Q: The target is an HPt domain-containing protein from Duganella, and the binder is a nanobody.

Target: MSTAIYQAIDPAVLMRLAGDRSTFRVLAQTFMEHAPELFRQLVSALQRGDYAAIGRLSHSLKGMTTLVGADRLTAQLQALEVAARSQQPAETPELGRLFMQVLTEVTASVEDDSIAA

Starting nanobody: QVQLVESGGGLVQAGDSLRLSCAASGRTFSNYADGWFRQALGKEREFVAVISSSGGDTYYTDSVKGRFTISRDNAKNTVYLQMNSLKPEDTAVYYCARGDYDFGLFMKFEELYNYWGQGTQVTVSS

Structure prediction before any mutation:
Amino acid sequence: MSTAIYQAIDPAVLMRLAGDRSTFRVLAQTFMEHAPELFRQLVSALQRGDYAAIGRLSHSLKGMTTLVGADRLTAQLQALEVAARSQQPAETPELGRLFMQVLTEVTASVEDDSIAA
Amino acid sequence: QVQLVESGGGLVQAGDSLRLSCAASGRTFSNYADGWFRQALGKEREFVAVISSSGGDTYYTDSVKGRFTISRDNAKNTVYLQMNSLKPEDTAVYYCARGDYDFGLFMKFEELYNYWGQGTQVTVSS
Repeated sequence: MSTAIYQAIDPAVLMRLAGDRSTFRVLAQTFMEHAPELFRQLVSALQRGDYAAIGRLSHSLKGMTTLVGADRLTAQLQALEVAARSQQPAETPELGRLFMQVLTEVTASVEDDSIAA
Repeated sequence: QVQLVESGGGLVQAGDSLRLSCAASGRTFSNYADGWFRQALGKEREFVAVISSSGGDTYYTDSVKGRFTISRDNAKNTVYLQMNSLKPEDTAVYYCARGDYDFGLFMKFEELYNYWGQGTQVTVSS
């Protein structure tokens, strides 16, 4: 199948962790179910300057993005978490665009039978 | 912040039972999860069990299924791991952990946990 479909995630990462297609689908669907709400909460916390919430939300979302191989988004979430621990802002100018790209690619991966561990 | 303190570890014989406790204190969220992980000498830390904040959903690693039971008492903000039919391979430091958000099956991965206890040693001799 086309390798160009995945530019923001690496679905092989999740597949190796899942061990089989059935588990992969459950985990990918869990991401789709929960990550958008968590991201919305993170954006709200950023707008309020709530560093405690930024730290917790960045950490939780980073855990999920790591497991789907979303290296660029994971790096931005790591920067937010680190800055929040020091009660400082961080610049993440592509955060929203990158999150939506990751979400789109995870969604596509649910139906992609070509993904192998 | 959340603080977790494990207790109940010790030295036992194969076939014995132990009950671990994890007392949590500090601020909580409405949709969190608590888990147990363990680390044997020279090995990576591994998932054992997780329970939802309501207590309604539980997941176990295959090697403990049927022998270990995770439970909670929300009035005491305490999570338990009942370990029955203990084997020498269950020897490890056991850690409780809390994730601020319950991601279902993802909670078998330690990356999703925000707070960790100090660990309690369980040693099972043959």

How does the starting design sit?

A: Every structure here, and every gain, loss or tie, is computed rather than measured. Numbering is sequential along each chain, not by an antibody scheme.

The nanobody lays CDR3 across the target's helices. Its Leu105, Phe106 and Phe109 cover a hydrophobic patch around target Leu27 and Leu67, while its Tyr101 and Phe103 meet target His34 and Leu38. Binder Leu112 rests on target Gly63 and Met64. At the polar edge, binder Asp100 and Phe29 touch target Arg56, and binder Tyr113 and Asn114 reach target His59.

Q: What does changing the binder's lysine 108 to isoleucine do?

A: Lys108, in CDR3, has no consistent contact with the target. The variant ranks worse than the start and cannot be placed with confidence. The contacts do not explain why.

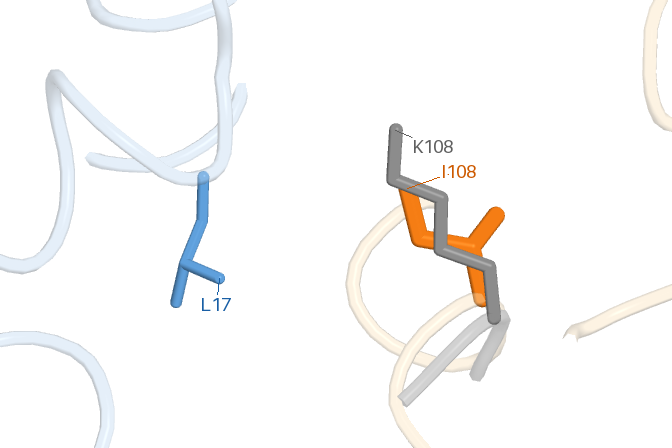
Binder lysine 108 to isoleucine near target Leu17, with the old side chain gray, the new one orange and the target blue. Throughout, dashed lines are the polar contacts of just the one model drawn; a bond that most other predictions lack is treated as absent in the text.

Q: And aspartate 100 to lysine?

A: Asp100, also in CDR3, forms a salt bridge with target Arg56. Predicted affinity decreases, and no reliable pose emerges. Reversing the charge probably turns attraction into repulsion.

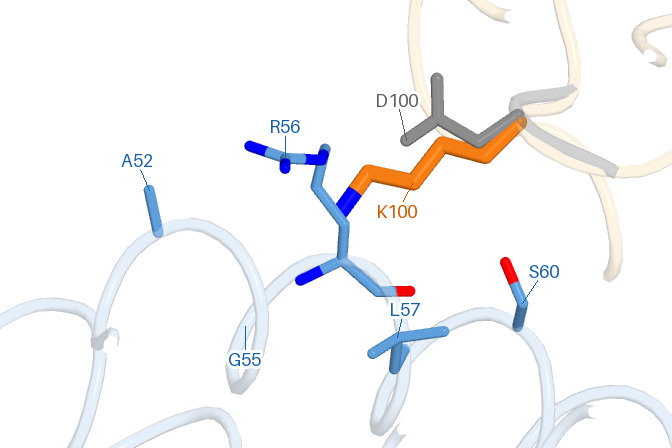
Aspartate 100 to lysine, overlaid on the earlier pose, with target Arg56, Leu57 and Ser60.

Q: What about leucine 112 to glycine?

A: Leu112 lies against target Gly63 and Met64. This variant underperforms in silico, with its placement uncertain. A glycine in a helix leaves a shallow hollow that a partner's side chain can fill, and removing the leucine likely leaves it empty.

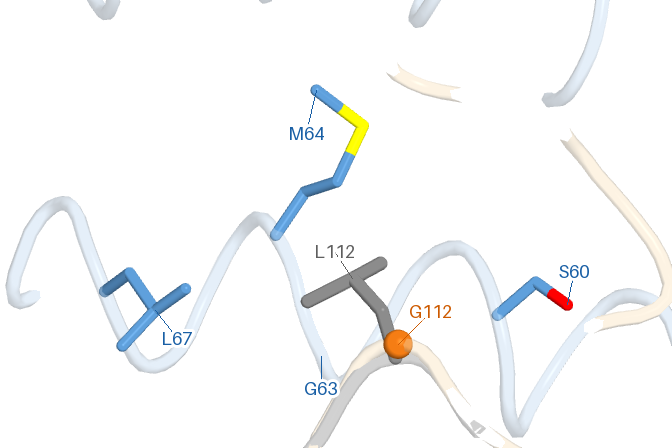
Leucine 112 to glycine, overlaid on the earlier pose, with target Gly63 and Met64.

Q: How does phenylalanine 109 to serine fare?

A: Phe109 touches target Leu17, Leu27 and Leu67. The substitution ranks worse and gives no dependable structure for the complex. A small polar serine presumably cannot cover those leucines as the ring does.

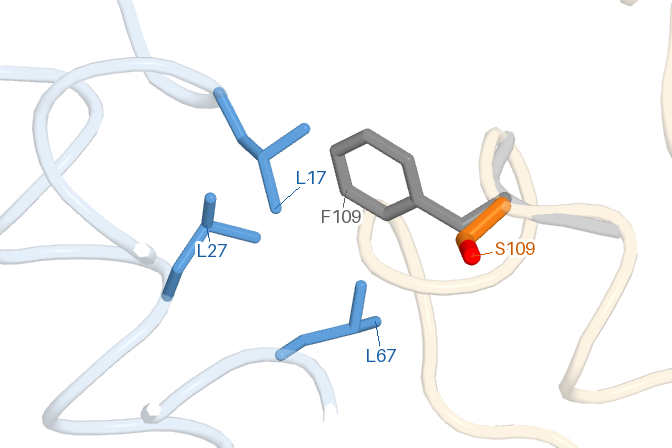
Phenylalanine 109 to serine, overlaid on the earlier pose, with target Leu17, Leu27 and Leu67.

Q: Suppose phenylalanine 29 to threonine comes with phenylalanine 106 to tyrosine?

A: Phe29, in CDR1, leans on target Arg56, and Phe106 sits among target Leu27, Thr30, Met64 and Leu67. The pair lowers predicted affinity and leaves the pose unresolved. Burying a hydroxyl in a mostly nonpolar site could be costly, as could losing the ring beside the arginine, but the effects cannot be separated.

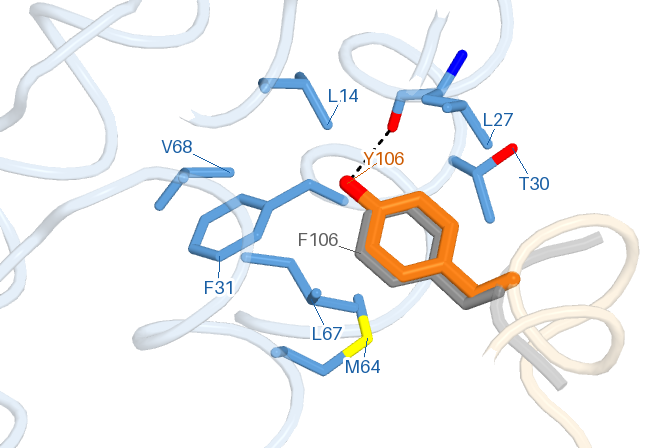
Phenylalanine 106 to tyrosine among target Leu27, Thr30, Met64 and Leu67.

Q: What happens with arginine 27 to aspartate?

A: The binder's Arg27, in CDR1, makes no lasting target contact. The variant outperforms the start in silico and becomes the running best. Asp27 forms a hydrogen bond involving backbone with target Arg56. Elsewhere, binder Tyr115 gains a hydrogen bond to that arginine, and binder Phe106 reaches target Leu14. Trading a positive charge for a negative one probably makes the approach to Arg56 easier.

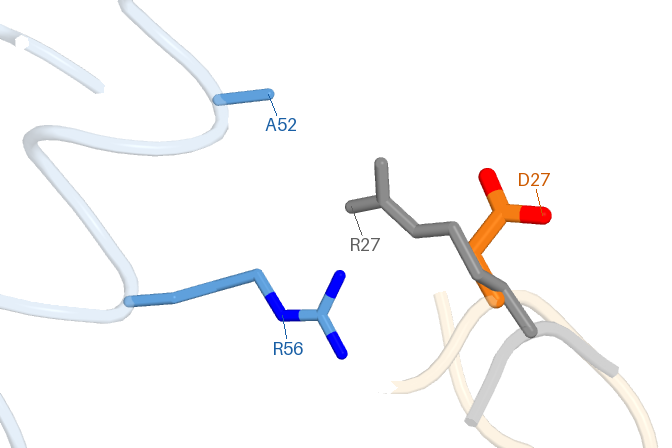
Arginine 27 to aspartate with target Ala52 and Arg56.

Q: With Asp27 carried forward, what does leucine 112 to phenylalanine do?

A: Leu112 still covers target Gly63 and Met64. The variant ranks far worse than the running best, and its docking is unclear. The rigid ring may be too bulky for a spot so close to the helix.

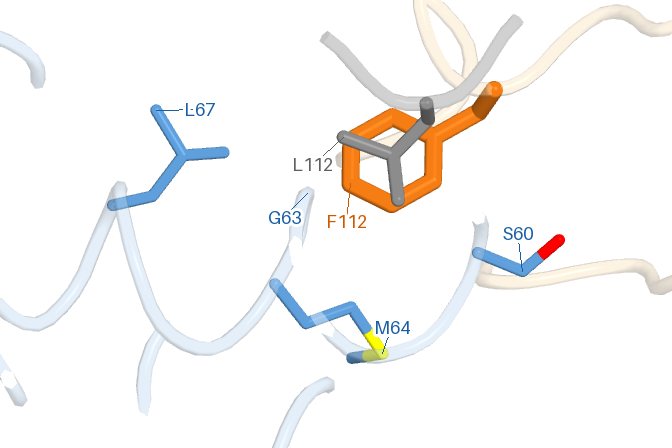
Leucine 112 to phenylalanine with target Ser60, Gly63, Met64 and Leu67.

Q: And leucine 112 to lysine?

A: This replaces the same contact with target Gly63 and Met64. Predicted affinity decreases sharply, with no trustworthy pose. Lysine would likely bury a charge without a partner. Taken with glycine and phenylalanine, it suggests that the site prefers a medium-sized nonpolar side chain.

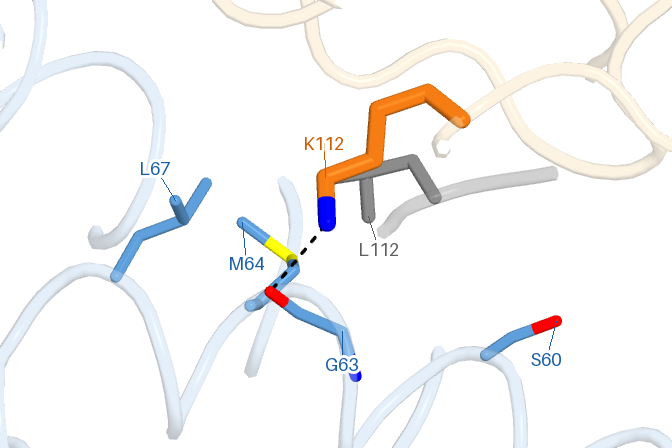
Leucine 112 to lysine with target Ser60, Gly63, Met64 and Leu67.

Q: What about tyrosine 113 to histidine?

A: Tyr113, in CDR3, has a backbone hydrogen bond with target His59. The variant ranks worse, and its position on the target is uncertain. A backbone bond does not readily explain a side-chain preference, though the tyrosine may help support the loop.

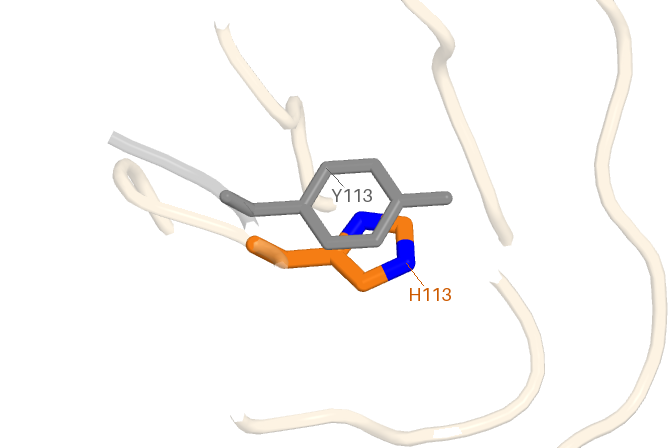
Tyrosine 113 to histidine, with no target residue near enough to draw.

Q: What if glycine 104 to threonine accompanies tyrosine 113 to histidine?

A: Gly104 only grazes target His34, and Tyr113 has that bond to target His59. Together the substitutions underperform the running best by a wide margin in silico, yielding no credible pose. The drop exceeds that for histidine alone, so threonine appears to add harm, perhaps because the loop needs a bend that glycine allows.

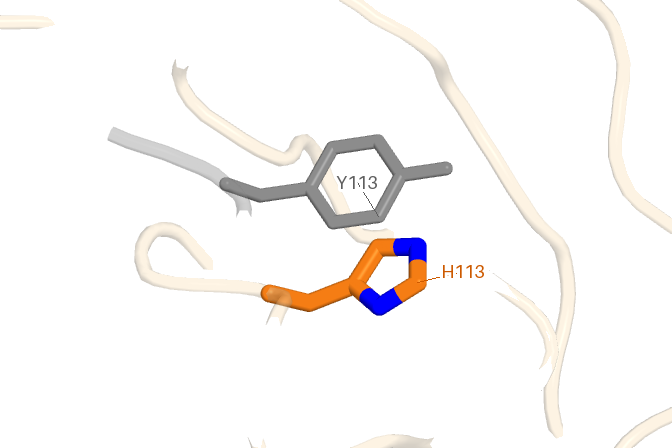
Tyrosine 113 to histidine in the paired variant, with no target residue within drawing range.

Q: How about aspartate 100 to phenylalanine with leucine 112 to aspartate?

A: Asp100 pairs with target Arg56, while Leu112 contacts target Gly63 and Met64. There is a large decrease in predicted affinity, and the complex cannot be modelled reliably. One substitution removes a salt bridge and the other puts a charge on a nonpolar surface, so either or both could be responsible.

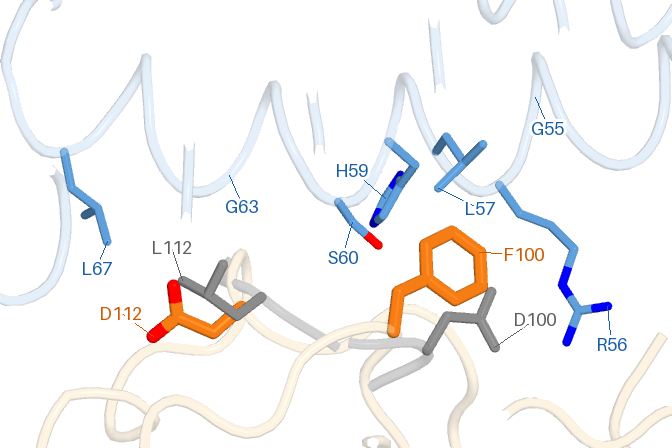
Aspartate 100 to phenylalanine and leucine 112 to aspartate, overlaid on the earlier pose, with target Arg56, Ser60 and Gly63.

Q: What does phenylalanine 106 to leucine do?

A: In the running best, Phe106 nestles among target Leu14, Leu27, Thr30, Phe31, Met64 and Leu67. Leucine ranks worse, with no clear placement. It keeps the hydrophobic character but probably fills this broad pocket less completely.

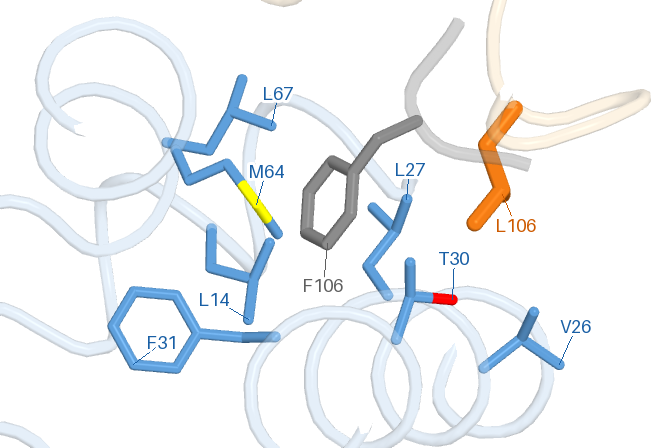
Phenylalanine 106 to leucine among target Leu14, Leu27, Phe31, Met64 and Leu67.

Q: And glutamate 111 to isoleucine with tyrosine 115 to aspartate?

A: Both are in CDR3, where Glu111 lies against target Leu67 and Tyr115 hydrogen-bonds to target Arg56. Predicted affinity increases greatly, making this the running best. Ile111 contacts target Gly63, Thr66 and Leu67, and Asp115 forms a salt bridge with Arg56. Meanwhile, binder Asp27 loses its bond to Arg56, binder Phe29 loses a contact with target Leu57, and binder Asn114 leaves target His59.

Isoleucine likely suits the nonpolar surface better than glutamate, and aspartate complements the arginine. Neither appears alone, so the gain belongs to the pair.

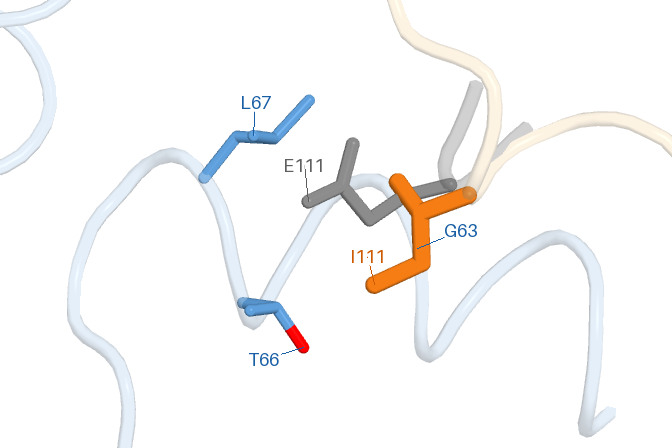
Glutamate 111 to isoleucine with target Gly63, Thr66 and Leu67.

Q: Keeping those, what comes of phenylalanine 103 to leucine?

A: Phe103 touches target His34, Leu38 and Met64. The variant ranks better and takes over as the running best. Leu103 keeps the same partners, binder Leu112 trades target Met64 for Ser60, and binder Asp115 loses its salt bridge. The smaller side chain may let the loop settle more comfortably, but the contacts offer no clear explanation.

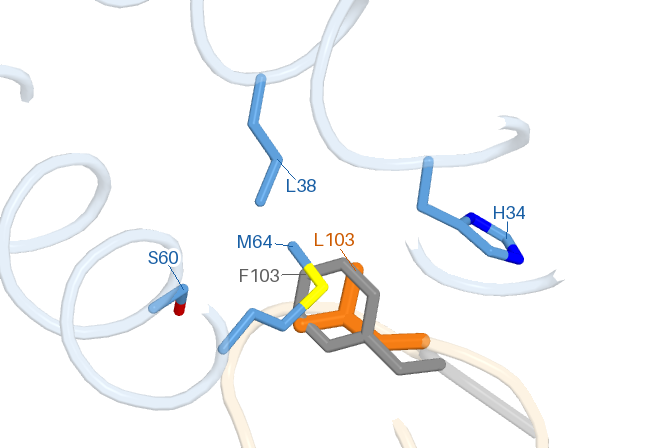
Phenylalanine 103 to leucine with target His34, Leu38, Ser60 and Met64.

Q: What about phenylalanine 29 to tyrosine?

A: Phe29 rests against target Arg56. Predicted affinity is essentially unchanged, so the running best keeps phenylalanine. Tyr29 makes the same contact, suggesting that either ring serves and the hydroxyl adds little.

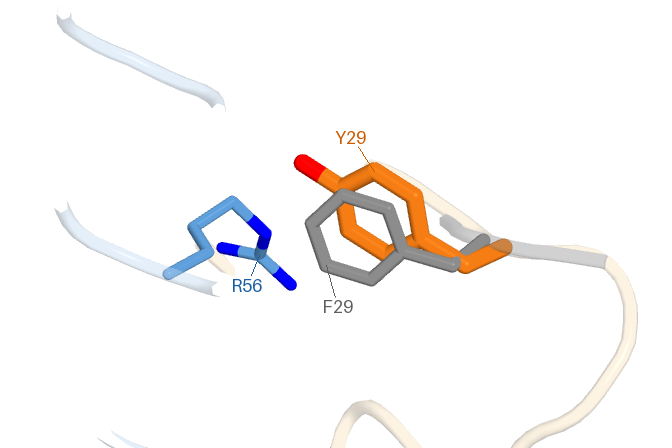
Phenylalanine 29 to tyrosine beside target Arg56.

Q: How does tyrosine 101 to arginine fare alongside leucine 105 to phenylalanine?

A: Tyr101 now lies against target Leu38, Arg56, Leu57 and Ser60, and Leu105 against target Val26 and Leu27. The variant ranks far worse and has no convincing pose. Arginine may be repelled by target Arg56, and phenylalanine may crowd its site, but their separate effects are unknown.

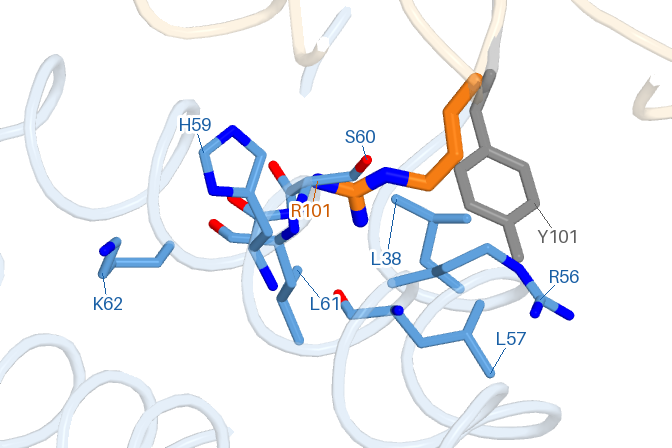
Tyrosine 101 to arginine, overlaid on the earlier pose, with target Leu38, Arg56, Leu57 and Ser60.

Q: Which design comes out best overall?

A: It combines arginine 27 to aspartate, phenylalanine 103 to leucine, glutamate 111 to isoleucine and tyrosine 115 to aspartate. It ranks far better than the start, and its interface is predicted with confidence.

Final nanobody: QVQLVESGGGLVQAGDSLRLSCAASGDTFSNYADGWFRQALGKEREFVAVISSSGGDTYYTDSVKGRFTISRDNAKNTVYLQMNSLKPEDTAVYYCARGDYDLGLFMKFEILYNDWGQGTQVTVSS

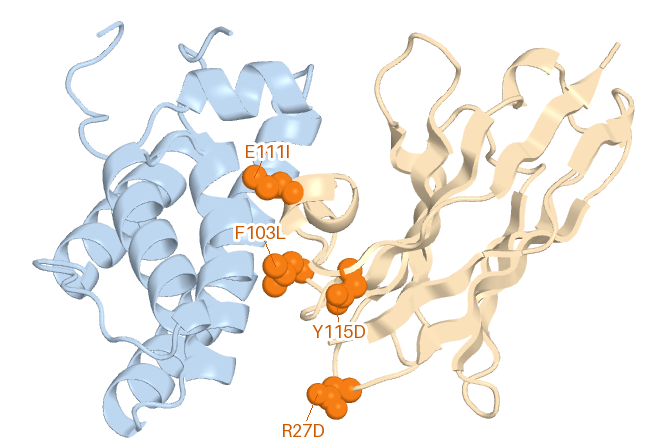
The final complex, with the target pale blue, the binder pale orange and the side chains that differ from the start as orange spheres.

Q: What does this target want from a binder?

A: The predictions favor a largely hydrophobic CDR3 fitted closely to the helices. The binder's Phe106 and Phe109 supply rings for the patch around target Leu27 and Leu67, with binder Leu105 alongside. Branched nonpolar side chains suit the neighboring sites: binder Leu103 by target His34, Leu38 and Met64, and binder Ile111 and Leu112 around target Gly63.

Near target Arg56, they favor rings and negative charge. Binder Tyr101, Asp100 and either phenylalanine or tyrosine at position 29 touch it. The binder's Asp27 and Asp115 fit that charge pattern, although neither keeps a steady contact and the final model shows no salt bridge.

They argue against adding positive charge near target Arg56, shrinking binder Phe106 or Phe109, and putting a tiny, bulky or charged residue at binder position 112. They also favor retaining the binder's Lys108, Tyr113 and probably Gly104, a reminder that a loop residue with little direct contact is not necessarily free to change.